Side-chain replacements in a minibinder for the SRPX HYR domain

We begin with a minibinder of 84 residues that the modelling cannot place with any confidence on its target, the HYR domain of human sushi repeat-containing protein SRPX. Every complex we discuss is a computed model, and every binding outcome is a prediction drawn from those models rather than a measurement.

Here is the target: MEPPRIKCPSVKERIAEPNKLTVRVSWETPEGRDTADGILTDVILKGLPPGSNFPEGDHKIQYTVYDRAENKGTCKFRVKVRV

And here is the starting binder: MEDEDEILDRVIRRIYRLAKRYSKEEIAERLGLRRSSRSRFRSFLSGSYKSRDGIYYFRPEGKYIYIAFEDKNGREEYYINVLQ

Backbone model:
């Protein structure tokens, strides 16, 4: 069985306003896809969730999905914030 | 020797599997989650998992992982000692 696939969004680097230490960053939560099981919406997020206030830095975000056979699909991206 | 990220992955995976069959109360019992008397979840989180009944949030810190469950009824906070 092929593992499920999940595609992460691309998020542009953000720059905080001059008097702020964080930037609110959001994105659309991705869905997994599996040949056998179709669309997989029960996703596991590691990292700060969308809509969070991100401090300066390079923040890793990882999404994971499992199909019914417990095969794993993973994608990663980064949220970069300059202050 | 597991690092913090591997320990977090193990705990999240256990909750993910249990959430398919069990309620949040049963999951807390089976994993030995202890109630937290103080909020550890303001604006900093290390991970989350959206289950059918609500959202789990995770924050590892030292020898603990702090866990919150949030649904339409509110938010419950727990912790677990990861050295057990």
């Amino acid at each position: 069985m092929e593992p499920p696939r999940i595609k992460c969004p691309s998020v542009k680097e953000r720059i905080a306003e001059p008097n702020k230490l964080t930037v609110r960053v959001s994105w659309e939560t991705p869905e997994g896809r599996d040949t056998a099981d179709g669309i997989l919406t029960d996703v596991i997020l590691k990292g700060l969730p969308p809509g969070s206030n991100f401090p300066e830095g390079d923040h890793k975000i990882q999404y994971t999905v499992y199909d019914r056979a417990e095969n794993k699909g993973t994608c990663k991206f980064r949220v970069k914030v300059r202050v | 020797m597991e690092d913090e990220d591997e320990i977090l992955d193990r705990v999240i995976r256990r909750i993910y599997r249990l959430a398919k069959r069990y309620s949040k109360e049963e999951i807390a019992e089976r994993l030995g989650l202890r109630r937290s008397s103080r909020s550890r979840f303001r604006s900093f989180l290390s991970g989350s998992y959206k289950s059918r009944d609500g959202i789990y949030y995770f924050r590892p810190e030292g020898k603990y992982i702090y866990i919150a469950f949030e649904d339409k009824n509110g938010r419950e906070e727990y912790y677990i000692n990861v050295l057990q």

Each round makes replacements in the binder and compares the result with the parent sequence, meaning the best design so far.

Round one pairs Y16M, in the binder's first helix, with Y49V, in its first strand. The substitutions are predicted to be neutral for affinity. Trading both tyrosines for non-aromatic, hydrophobic side chains leaves the binder's placement uncertain, so we keep the parent.

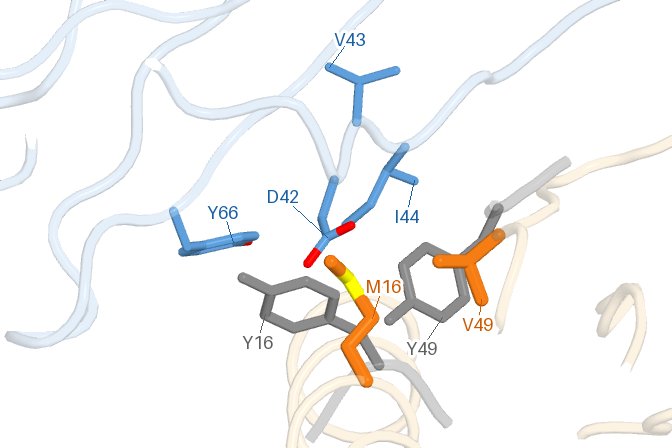
Y16M and Y49V near target D42, V43, I44 and Y66, with old side chains in gray, new ones in orange and target residues in blue. Dashes in these pictures mark polar contacts in a single prediction; a bond that most other predictions lack is treated as absent in the text.

Round two tries F44Y, in a loop, with S48V, in the first strand. This variant is expected to bind about as poorly as the parent. Neither has a dependable interface to interpret, and the pair is dropped.

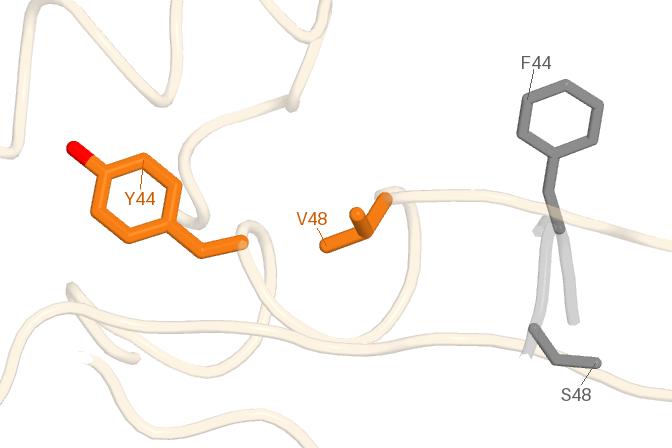
S48V and F44Y, with the old binder superimposed on the new pose and no target residue near enough to draw.

Round three tests Y49I alone, and the binder is modelled as attaching no more firmly. Branched isoleucine generally suits a strand, but the binder still finds no clear position, and the parent stays.

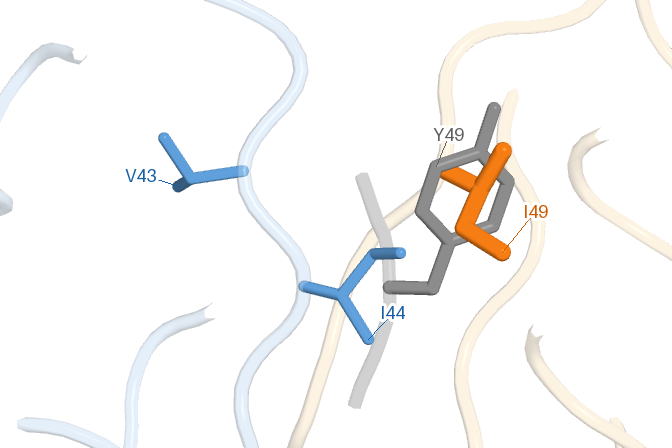
Y49I beside target V43 and I44.

Round four combines Y16A in the helix with G47S in the strand. Predicted affinity stays equally poor. Alanine favors helices and serine is less flexible than glycine, yet no reliable complex emerges, so neither is kept.

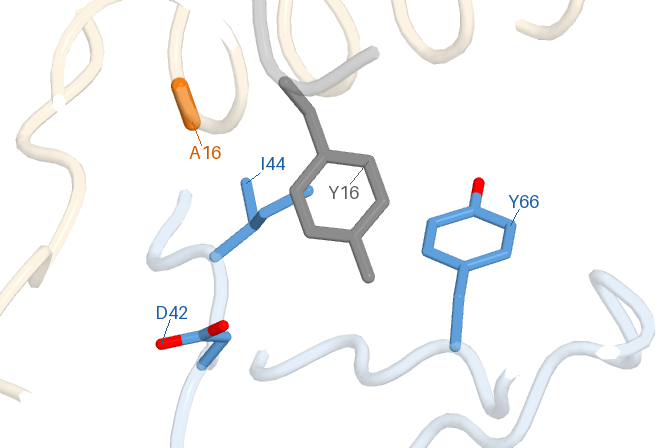
Y16A with target D42, I44 and Y66.

Round five brings Y16W and Y49F. This variant is predicted to bind far more tightly, and it becomes the parent sequence. We now have a credible interface: binder W16 lies against target D42, I44 and Y66, while binder F49 also meets I44. Both replacements stay aromatic while shedding a hydroxyl, which plausibly suits that hydrophobic isoleucine. Because they arrive together, we cannot credit either alone.

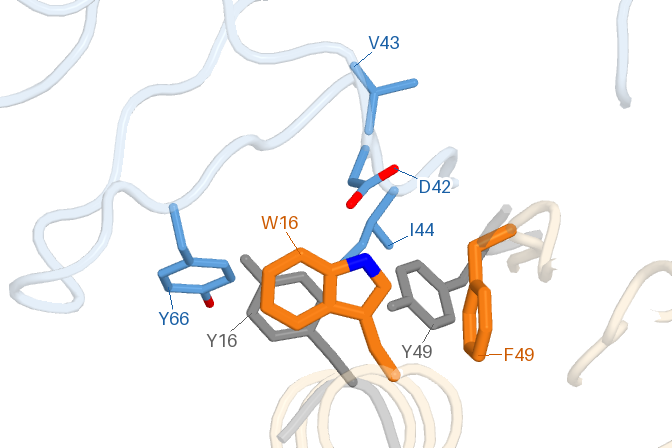
Y16W and Y49F with target D42, V43, I44 and Y66.

Round six puts L45P in the binder's loop. Carrying it, the binder is expected to attach more firmly, and we keep it. The leucine only grazes target G47 and L48, whereas the proline rests against target P49, and binder F44 gains contact with target L48. Proline restricts the backbone, so it may hold the loop in a shape that fits.

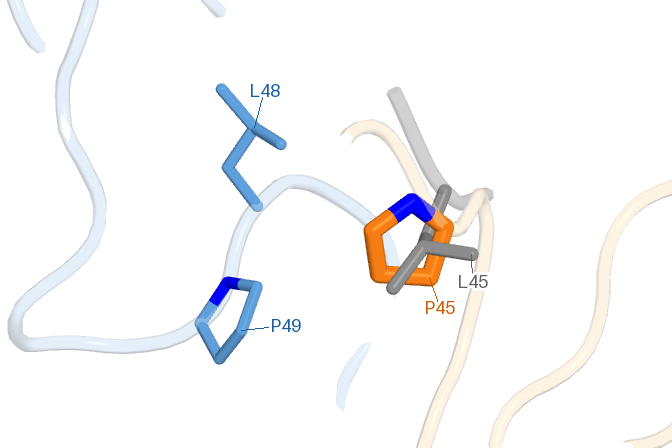
L45P beside target L48 and P49.

Round seven tries F44Y by itself. The substitution is roughly neutral for computed affinity. Tyrosine retains the phenylalanine's contact with target L48, reaches S52 and N53, and forms hydrogen bonds with N53, including its backbone. Perhaps those bonds only repay the cost of displacing water. The parent is unchanged.

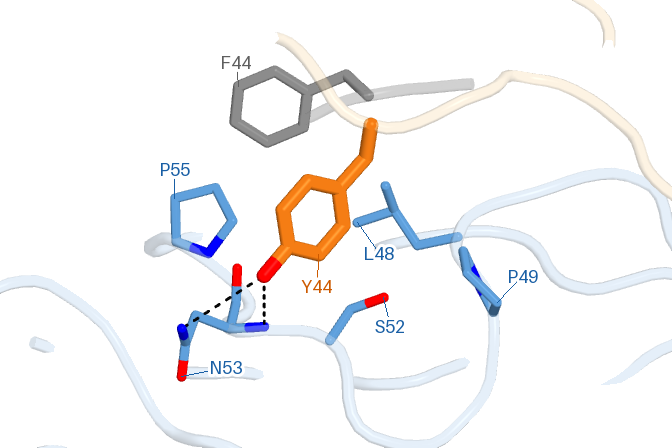
F44Y among target L48, P49, S52, N53 and P55.

Round eight makes F44L at the same loop position. This variant is predicted to bind slightly more tightly, and it goes forward. Leucine touches target L48 just as phenylalanine does, so the contacts don't explain the small gain.

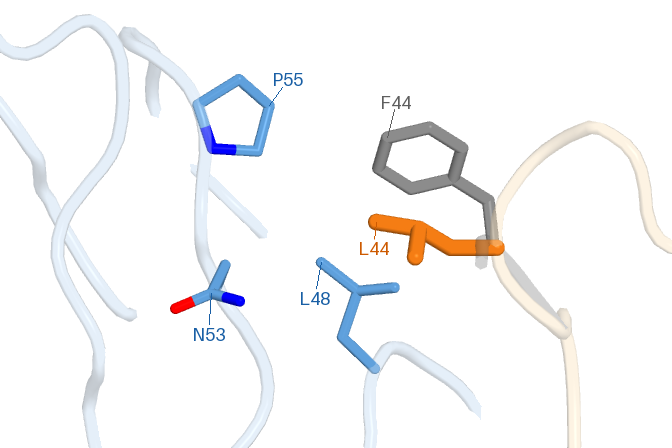
F44L with target L48, N53 and P55.

Round nine changes the helix with I12M and W16F. With both, the binder is modelled as attaching more firmly, giving us a new parent. Where isoleucine meets only target I44, the longer methionine also reaches K46, as binder L8 now does. Phenylalanine keeps the tryptophan's contacts with target D42 and I44 but gives up Y66. Better cover for the lysine's hydrocarbon stem may be the benefit, though the two effects cannot be separated.

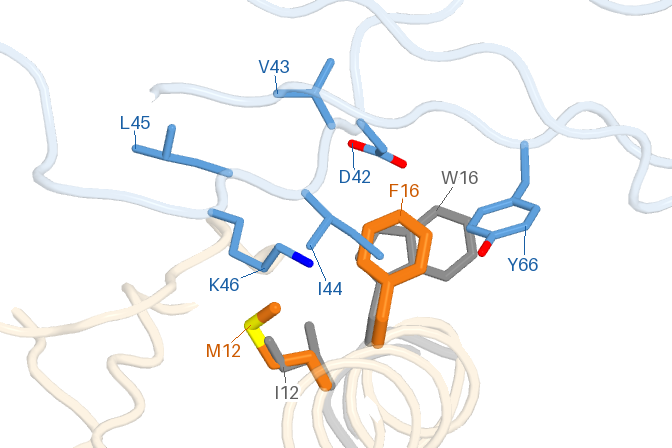
W16F and I12M with the target stretch from D42 to K46, and Y66.

Round ten pairs P45W in the loop with F49S in the strand. The substitutions sharply reduce predicted affinity and are discarded. In the parent, the proline sits against target P49 and the phenylalanine just brushes V43 and I44; in the variant, the whole placement becomes uncertain. A bulkier, freer loop or the loss of a hydrophobic strand residue could be responsible.

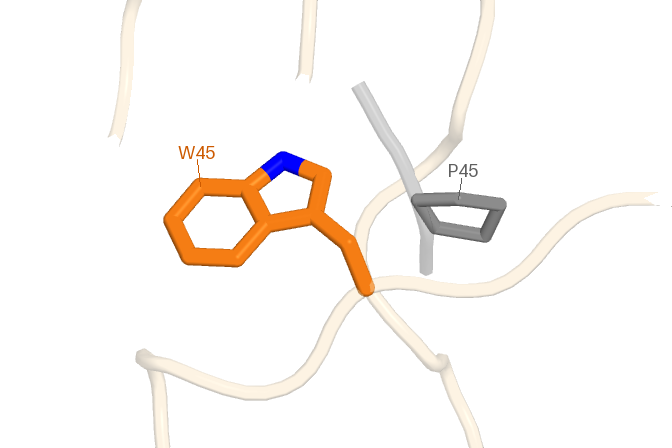
P45W, with the old binder overlaid on the new pose and no target residue within drawing range.

Round eleven introduces S46Y in the first strand. This variant is expected to bind less tightly than the parent, so serine stays. The backbone hydrogen bond to target G47 survives, but binder L8 loses contact with target K46. The large ring may be shifting how the helix sits.

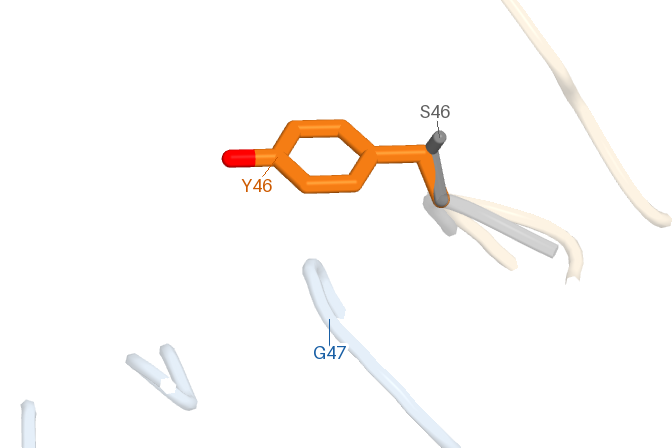
S46Y next to target G47.

Round twelve places D9Y in the helix. Carrying it, the binder is predicted to attach far less firmly. The aspartate lies against target K46 and forms a salt bridge with it. Tyrosine instead meets target T64 and Y66, hydrogen bonding to the latter. Binder R13 also gains a hydrogen bond to Y66, and binder D5 settles against K46, but binder L8 and M12 both lose that lysine. The new contacts apparently cannot replace the charge pair and its surrounding packing, so we retain aspartate.

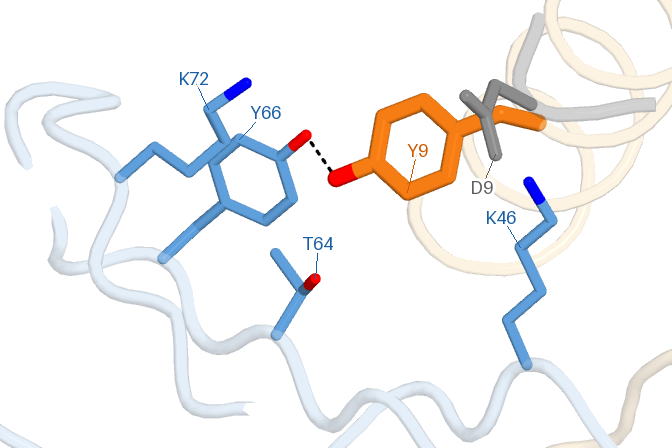
D9Y with target K46, T64, Y66 and K72.

Round thirteen tests R13H, also in the helix. Computed affinity is about the same. Both side chains touch target Y66, while the salt bridge to target E70 becomes a hydrogen bond and binder R17 gains packing against E70. These changes may offset one another, and the parent stands.

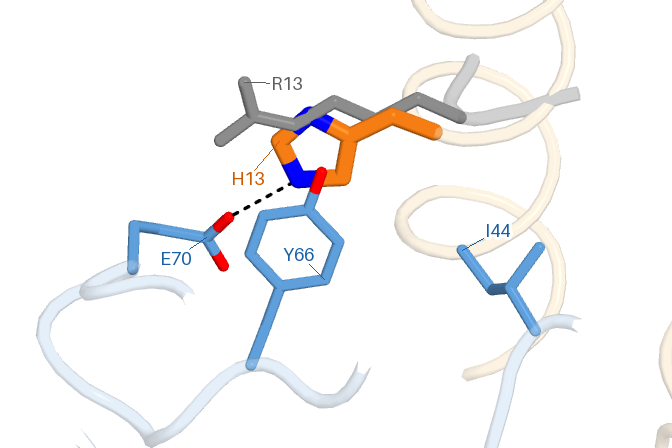
R13H with target I44, Y66 and E70.

Round fourteen combines L8I in the helix with K50S in the strand. This variant is predicted to bind far less tightly, and is set aside. Leucine leans on target K46, whereas isoleucine makes no consistent target contact; neither does binder position 50, before or after. Binder L44 picks up target P55, but binder K20 loses its salt bridge to target D42. The helix may have shifted, and either replacement could be the cause.

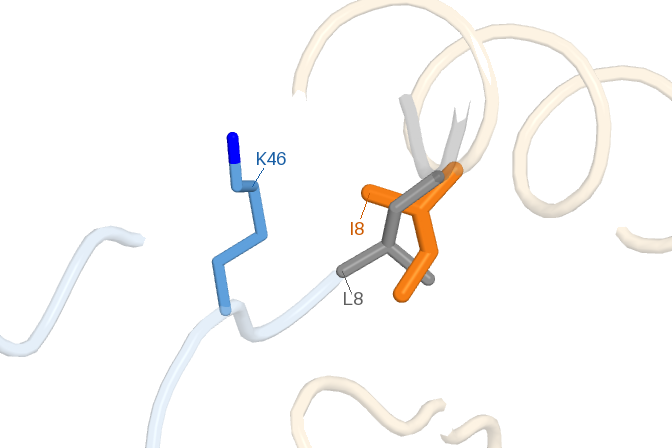
L8I near target K46.

Our best design is therefore the one from round nine, predicted to bind far better than the start. It differs from the start by I12M, Y16F, F44L, L45P and Y49F.

Its sequence is: MEDEDEILDRVMRRIFRLAKRYSKEEIAERLGLRRSSRSRFRSLPSGSFKSRDGIYYFRPEGKYIYIAFEDKNGREEYYINVLQ

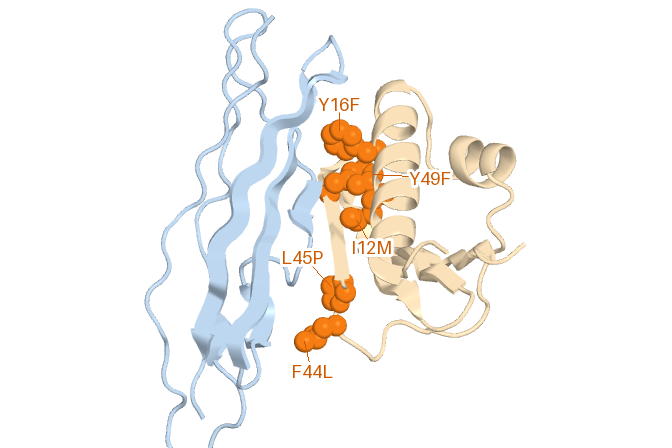
The whole final complex, with the target in pale blue, the binder in pale orange and side chains that differ from the start as orange spheres.

So what does this target want? The predictions favor a binder helix with hydrophobic L8, M12 and F16 covering target I44 and K46, bordered by complementary charges. Binder D5 and D9 pair with target K46, R13 and R17 with target E70, and K20 with target D42, although histidine is tolerated at position 13. Alongside, binder S46 and S48 make backbone hydrogen bonds to target G47 and L45. In the binder's loop, the models prefer proline at 45, against target P49, and narrowly prefer leucine at 44, against target L48.

They argue against putting a bulky tyrosine in place of the binder's acidic D9 or small S46, and against the pairs P45W with F49S and L8I with K50S. Overall, they favor preserving the hydrophobic patch and its neighboring salt bridges over simply adding contacts.